Reading an antibody interface with the NitFhit HIT domain

The target is the HIT domain of the Caenorhabditis elegans nitrilase and fragile histidine triad fusion protein, NitFhit: GGLKFARFNIPADHIFYSTPHSFVFVNLKPVTDGHVLVSPKRVVPRLTDLTDAETADLFIVAKKVQAMLEKHHNVTSTTICVQDGKDAGQTVPHVHIHILPRRAGDFGD

The starting binder is an antibody Fv with a heavy chain (HC) and a light chain (LC): VH: EVQLVQSGAEVKKPGSSVKVSCKASGYTFTDSYMHWVRQAPGQGLEWIGEILVKYDWDNYNQKFKDRATLTVDKSTSTAYMELSSLRSEDTAVYYCARMLLDIDEETPIDIWGQGTLVTVSS VL: DIQMTQSPSSVSASVGDRVTITCKASQGIGNDLAWYQQKPGKSPKLLIYAANKLASGVPSRFSDSGSGTDFTLTISSLQPEDFATYFCQQSAYDPWTFGGGTKVEIK

Co-folded model of the target and the binder:
Amino acid sequence: GGLKFARFNIPADHIFYSTPHSFVFVNLKPVTDGHVLVSPKRVVPRLTDLTDAETADLFIVAKKVQAMLEKHHNVTSTTICVQDGKDAGQTVPHVHIHILPRRAGDFGD
Amino acid sequence: EVQLVQSGAEVKKPGSSVKVSCKASGYTFTDSYMHWVRQAPGQGLEWIGEILVKYDWDNYNQKFKDRATLTVDKSTSTAYMELSSLRSEDTAVYYCARMLLDIDEETPIDIWGQGTLVTVSS
Amino acid sequence: DIQMTQSPSSVSASVGDRVTITCKASQGIGNDLAWYQQKPGKSPKLLIYAANKLASGVPSRFSDSGSGTDFTLTISSLQPEDFATYFCQQSAYDPWTFGGGTKVEIK
């Protein structure tokens, strides 16, 4: 099948891209159109638990996904964020980078 | 050989709190989630929440978020569930239940404690 | 929350009968479904997980079919030890939710 995001099973047809270390999938509760997540394949909760290779791969994948999503959604700005730890708002115990394509007025900010 | 042994039955007054213990043996406690589920007399099962033992990462059914607290003591391989502001409708058997952590295989709740009856009466 | 609707709520059957119990999820849960057996005064016992995998030590007369929203537990030849209440449970979404149960009574 698919890959795990913490204890959740992510079906293969919801995974848009993967590398040996990382995978990209659709957020279950999107903040904006095109909101995707990038996670390491290894299920670990904290960014500081990643190896250097996993960290590098994760952020390189995020950069590539940002470029692809900006083209697809015809936008020129992206929010990229990691909530690392429960007190930072992390709700799923598995490292994930949020990729949110942005356009004027989408959050009212 | 894998066992989850829970603390004994309790009778509580409305407005008080209860803390149920669940001692694990026969497996690596930190390689698991511990789930808590309750069953009111003659009723179905209701998930309270879970704790990922290694990281002390608790997560709750929204219904219980303001009243339930899940903790672990890794040194004694014991999980705890505390429920505050008890009401008569909290009368139920409370179960701890193990789910092993495995990256490559699907892992269900596979082992349950014997249950702890909590009776809330005025 | 995902509602898990079981039917029937009870069934009376004879030893040797084929018994089917259905479980319907209010939205798609893939294969993230488990079945539990619970005898009076006892804790639940896992029968099936991941919609089609038999738990260790569970007799082959128990099986599941379905995916997505509609699942069926089948007991191919009911035995006296199978009288119990059966619950389905989804693990695809928080909160985890259980069906209301199906009580199987042996005539």

The site is mostly loops. One stretch of the target presents Lys4, Arg7 and Asn9, while another patch brings together Val43, Pro45 and residues from Gly85 to Pro93. Binder residues always carry HC or LC, and numbering is sequential along each chain. All structures and binding effects here are computed, not measured. Each trial makes one swap in the working design, the best variant so far.

What happens when HC W57D puts a small acid in CDR-H2? The swap is predicted to diminish binding sharply. HC Trp57 lies against the target's Pro45, Gly85, Lys86, Gln90, Val92 and Pro93, whereas the aspartate variant cannot be placed reliably. A short, charged side chain probably cannot cover that broad surface.

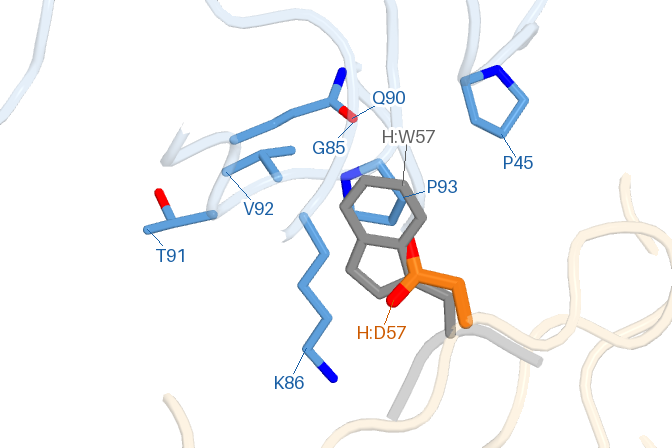
HC W57D, with the old side chain gray, the new one orange and target residues, including Pro45, Lys86 and Pro93, blue. The close-ups each come from a single predicted structure, whose polar contacts are dashed; some don't hold up in repeat predictions, and the text doesn't count them.

Can phenylalanine do the job, in HC W57F? This variant is predicted to bind worse, and its position on the target is uncertain. The ring is still aromatic, but may span less of the patch.

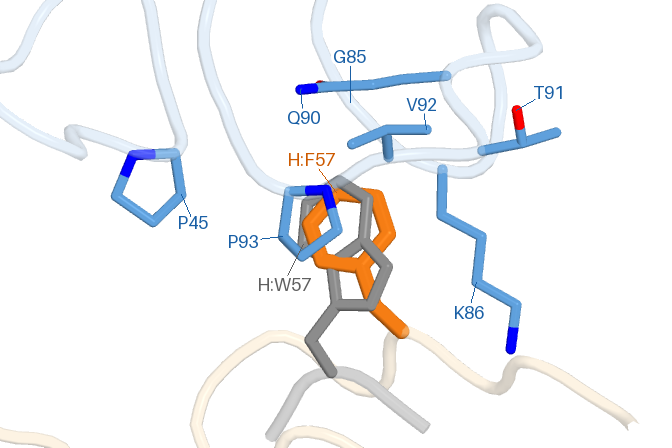
HC W57F beside target Pro45, Val92 and Pro93.

What about a ring with a hydroxyl, HC W57Y? It is expected to reduce affinity. Tyrosine can form hydrogen bonds, but no dependable model of the complex emerges to show whether it does here.

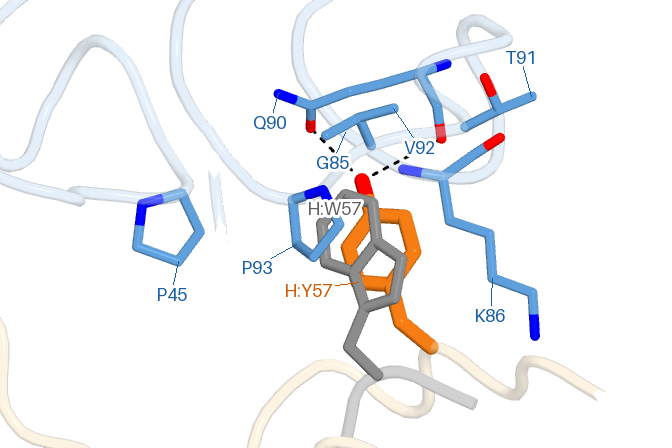
HC W57Y with target Lys86, Gln90 and Pro93.

How does the aliphatic swap HC W57L fare? It is computed to be strongly unfavorable. The tryptophan's packing gives way to an uncertain arrangement, suggesting that hydrophobicity alone is not enough.

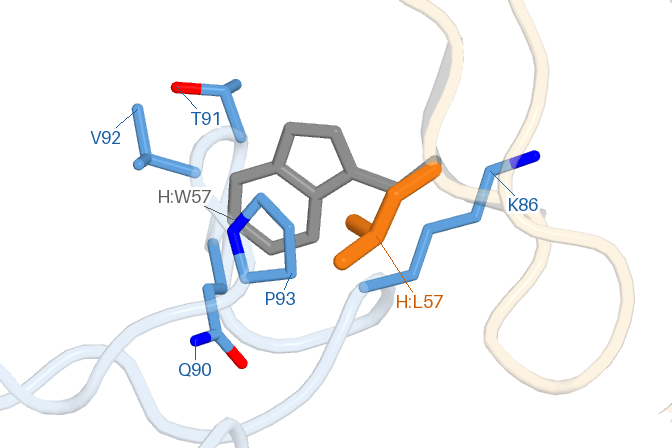
HC W57L near target Lys86, Gln90 and Pro93, with the old binder laid onto the new pose.

What does HC E50Y do, elsewhere in CDR-H2? Binding is predicted to be far worse. HC Glu50 rests against target Arg7 and forms a salt bridge with it. Tyrosine is bulkier and cannot pair with that charge, which may be why no reliable complex results.

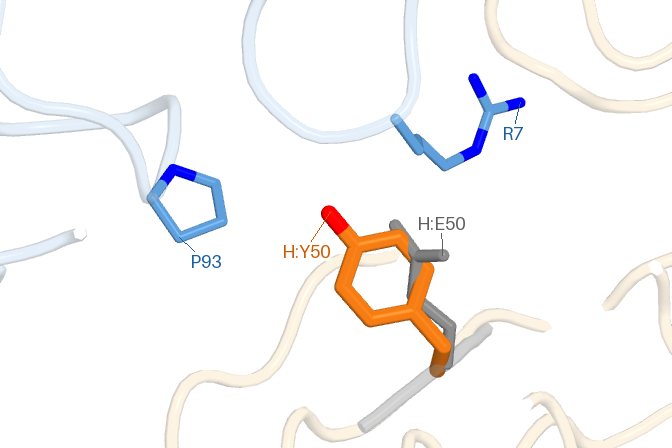
HC E50Y with target Arg7 and Pro93.

What follows from reversing a CDR-L3 charge with LC D94R? Affinity is expected to fall steeply. LC Asp94 also makes a salt bridge to target Arg7, so an arginine here would probably turn attraction into repulsion. The variant's modelled placement cannot be trusted.

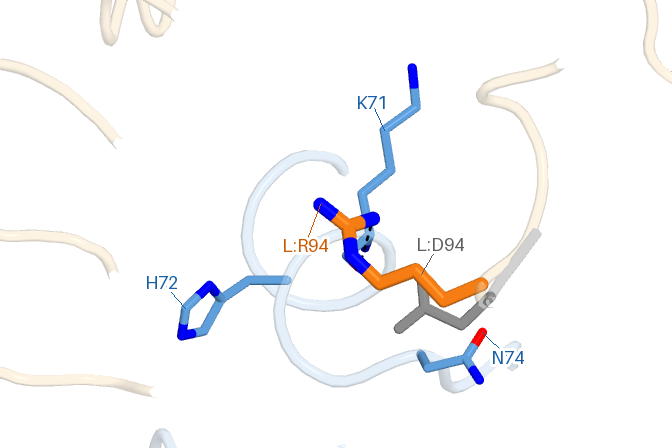
LC D94R near target Lys71, His72 and Asn74, with the old binder laid onto the new pose.

What if HC Y33F removes a hydroxyl from CDR-H1? The swap is computed to be highly unfavorable, leaving no well-defined complex. HC Tyr33 presses against target Arg7, as phenylalanine could in principle, so this contact does not explain the size of the loss.

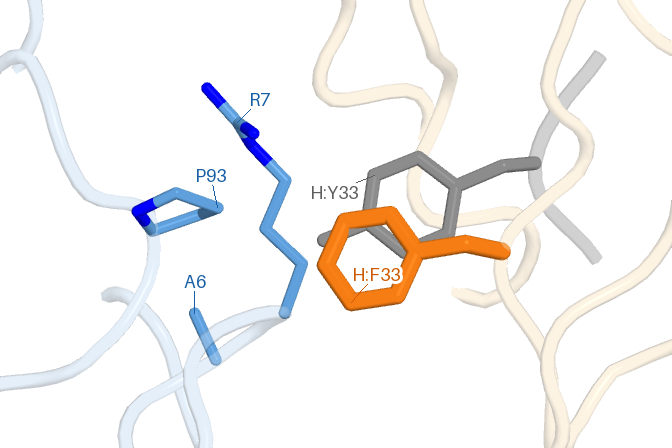
HC Y33F with target Ala6, Arg7 and Pro93.

Does a flexible side chain suit CDR-H2, as in HC W57M? The variant is predicted to bind far worse and finds no convincing position. Methionine can mold itself to a surface, but seems a poor substitute for the wide, flat indole against the target's prolines.

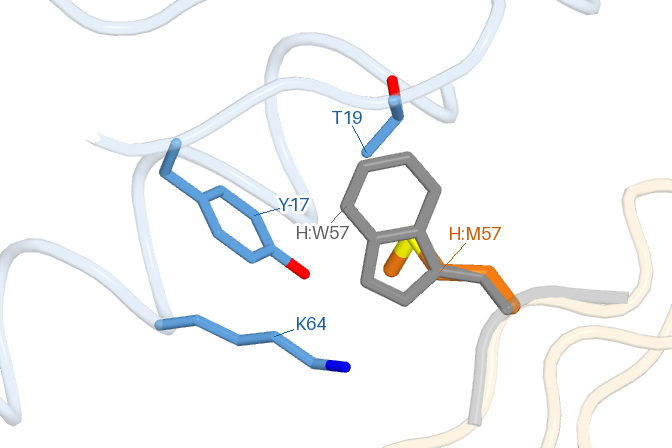
HC W57M near target Tyr17, Thr19 and Lys64, with the old binder laid onto the new pose.

How does CDR-L1 respond to LC D32Q? The swap is expected to reduce affinity greatly. LC Asp32 hydrogen-bonds to target Asn9, and with glutamine the binding geometry is unresolved. Length and charge change together, so either could be responsible.

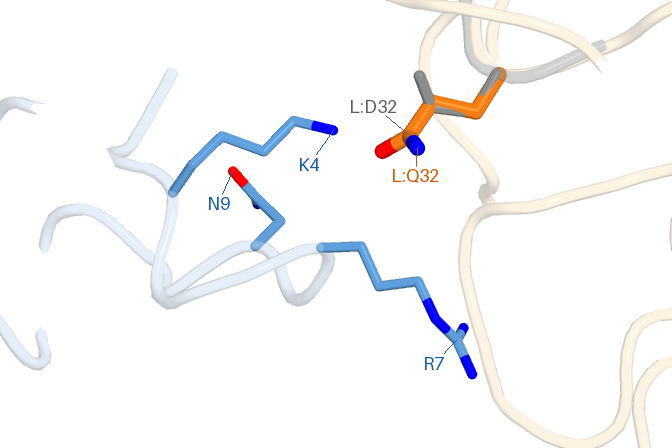
LC D32Q near target Lys4, Arg7 and Asn9, with the old binder laid onto the new pose.

And the shorter amide, LC D32N? It is predicted to diminish binding, though less severely. Asparagine keeps aspartate's size, yet the model is too uncertain to confirm a bond to target Asn9. Together, the two swaps suggest that both charge and short reach matter.

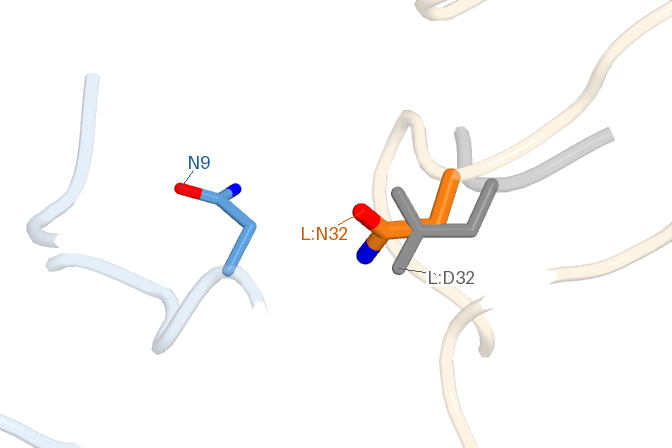
LC D32N with target Asn9.

What happens when HC I103D puts an acid in CDR-H3? The swap is predicted to boost binding, and it joins the working design. Old and new side chains both lie against target Val43, so the contacts do not explain the gain. The acid may complement the positive charge of nearby target Lys41 and Arg42, although no salt bridge appears.

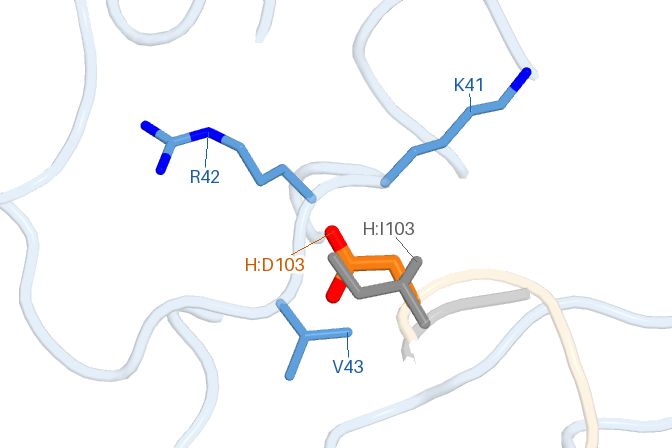
HC I103D with target Lys41, Arg42 and Val43.

Does shortening a CDR-H3 acid with HC E106D matter? It is expected to enhance affinity slightly, and is carried forward. The glutamate only grazes target Asn9, whereas the aspartate forms a hydrogen bond with it. The shorter side chain probably positions its carboxylate better.

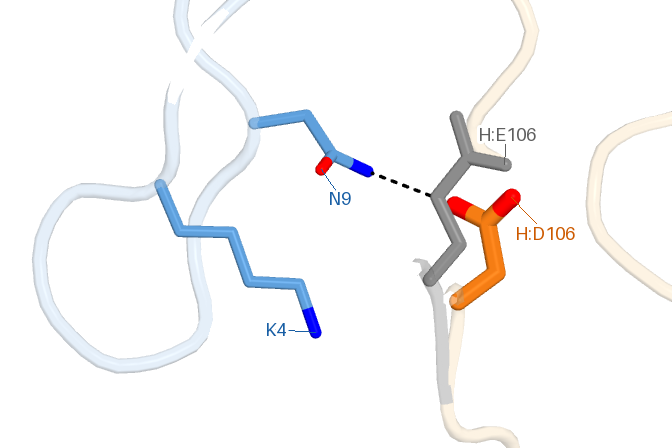
HC E106D with target Lys4 and Asn9.

What does an added acid do in CDR-L3, with LC Y93E? Predicted binding is about the same, so the tyrosine stays. Its faint touch on target Leu28 disappears, and glutamate finds no lasting partner. Elsewhere, HC Trp57 trades target Pro45 for Thr91, and HC Asp103 gains a hydrogen bond to the target's Val43 backbone. These shifts may offset one another.

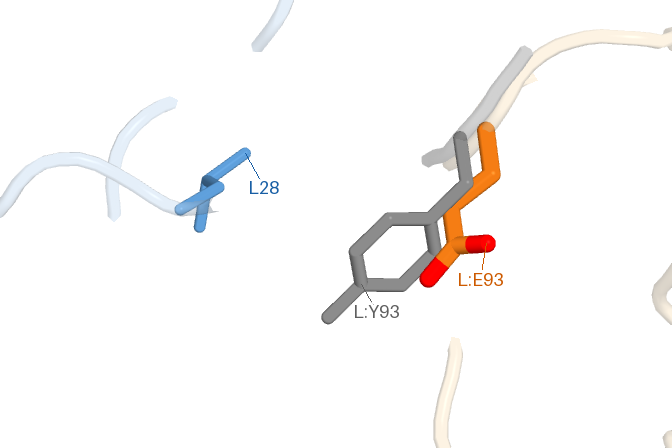
LC Y93E with target Leu28.

How does a neutral, polar side chain fare in HC W57Q? The swap is computed to be unfavorable. Glutamine still touches target Lys86 and Pro93 and hydrogen-bonds to the Gln90 backbone, but loses Pro45 and Val92. HC Tyr55 picks up target Arg46 and Asp49, and a backbone hydrogen bond to target Lys86 passes from HC Asp58 to HC Asp56. The new contacts apparently do not repay the lost packing.

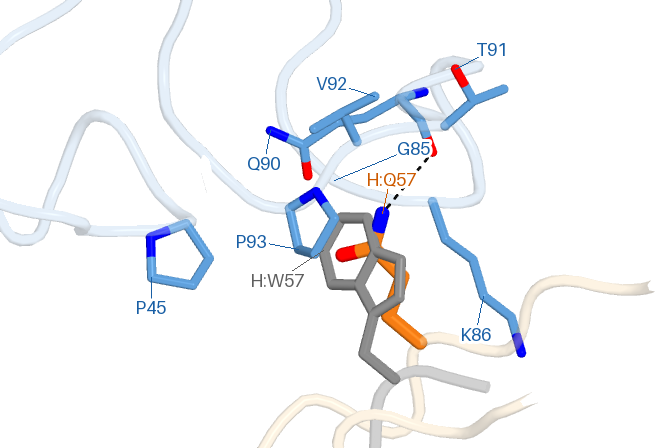
HC W57Q with target Pro45, Lys86, Gln90, Val92 and Pro93.

What if LC W96I replaces the tryptophan in CDR-L3? This variant is predicted to bind better and becomes the working design. Both side chains sit against target Arg7, so the contacts leave the reason open. The smaller isoleucine may give the arginine more room among its acidic partners.

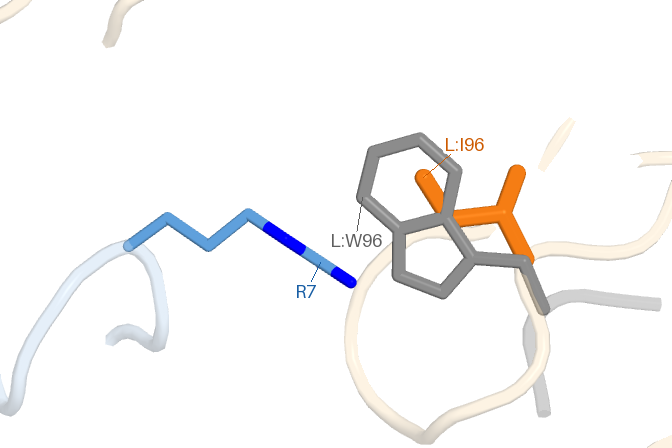
LC W96I with target Arg7.

What does extra reach in CDR-H3 bring, with HC D103E? Expected affinity is essentially unchanged, and aspartate is kept. Glutamate stays against target Val43 and adds a hydrogen bond to its backbone, while LC Ala92 and LC Tyr93 gain contacts along target Leu28 to Pro30. In exchange, HC Trp57 loses target Val92 and HC Thr107 loses a hydrogen bond to target Lys4. Either acid seems to suit this position.

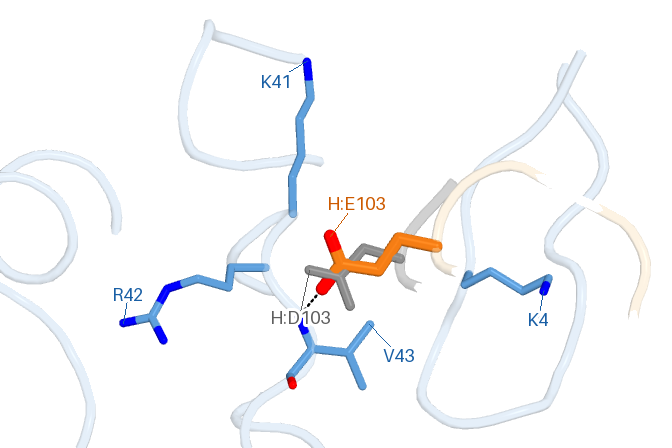
HC D103E with target Lys4, Lys41, Arg42 and Val43.

What if HC D104G removes the neighboring side chain? The swap is computed to be roughly neutral and is not adopted. Neither residue holds a steady contact with the target, which may explain the tolerance. HC Asp102 loses its backbone hydrogen bond to target Lys4 and HC Asp103 slips off target Val43, at no clear cost.

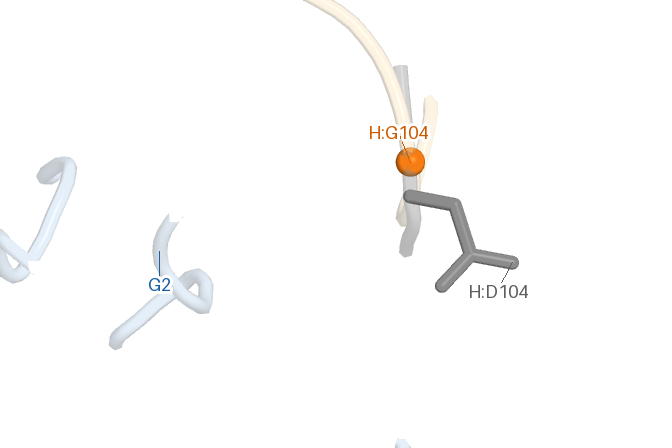
HC D104G with target Gly2.

How does HC W57Y fare in the current working design? It is again predicted to diminish binding. This time the tyrosine can be placed, hydrogen-bonding to target Gln90 and to the backbones of Lys86 and Gln90, but missing Pro45 and Val92. The backbone bond to target Lys86 moves from HC Asp58 to HC Asp56, HC Glu50 stops packing against target Arg7, and HC Thr107 releases target Lys4. As with glutamine, added hydrogen bonds seem unable to replace the indole's coverage.

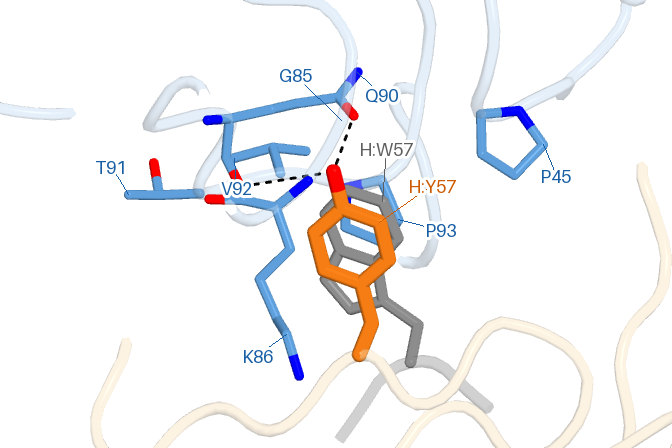
HC W57Y with target Pro45, Gly85, Lys86, Gln90, Val92 and Pro93.

The best design overall carries HC I103D, HC E106D and LC W96I. Its interface is modelled with confidence, and it is predicted to bind far better than the start: VH: EVQLVQSGAEVKKPGSSVKVSCKASGYTFTDSYMHWVRQAPGQGLEWIGEILVKYDWDNYNQKFKDRATLTVDKSTSTAYMELSSLRSEDTAVYYCARMLLDDDEDTPIDIWGQGTLVTVSS VL: DIQMTQSPSSVSASVGDRVTITCKASQGIGNDLAWYQQKPGKSPKLLIYAANKLASGVPSRFSDSGSGTDFTLTISSLQPEDFATYFCQQSAYDPITFGGGTKVEIK

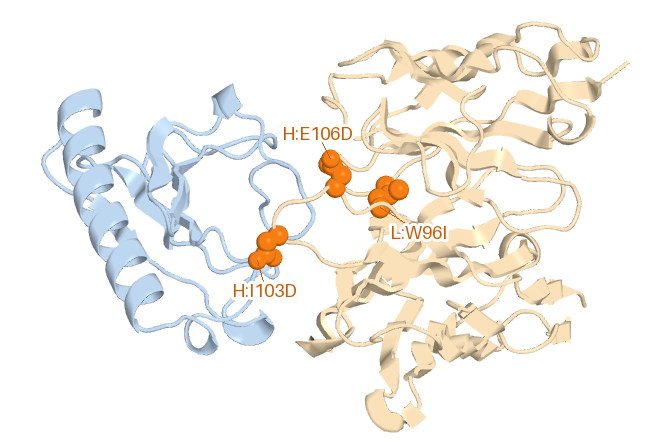
The whole final complex, with the target pale blue, the binder pale orange and side chains that differ from the start as orange spheres.

The predictions favor a binder built on two anchors. One is HC Trp57, spread across the target's Pro45, Lys86, Val92 and Pro93 patch, where it outperforms every replacement tried. The other surrounds target Arg7, with acids at HC 50 and LC 94, tyrosine at HC 33, and isoleucine in preference to tryptophan at LC 96.

Around these anchors, the predictions favor aspartate at LC 32 for target Asn9 and an acid of either length at HC 103 beside target Val43. Aspartate at HC 106 helps a little, although its bond to Asn9 is not evident in the final model. LC 93 and HC 104 tolerate the swaps tried. The changes to avoid are removing the acids that meet target Arg7, turning LC Asp32 into an amide, dropping the HC Tyr33 hydroxyl, and giving up the broad packing of HC Trp57, even for new hydrogen bonds.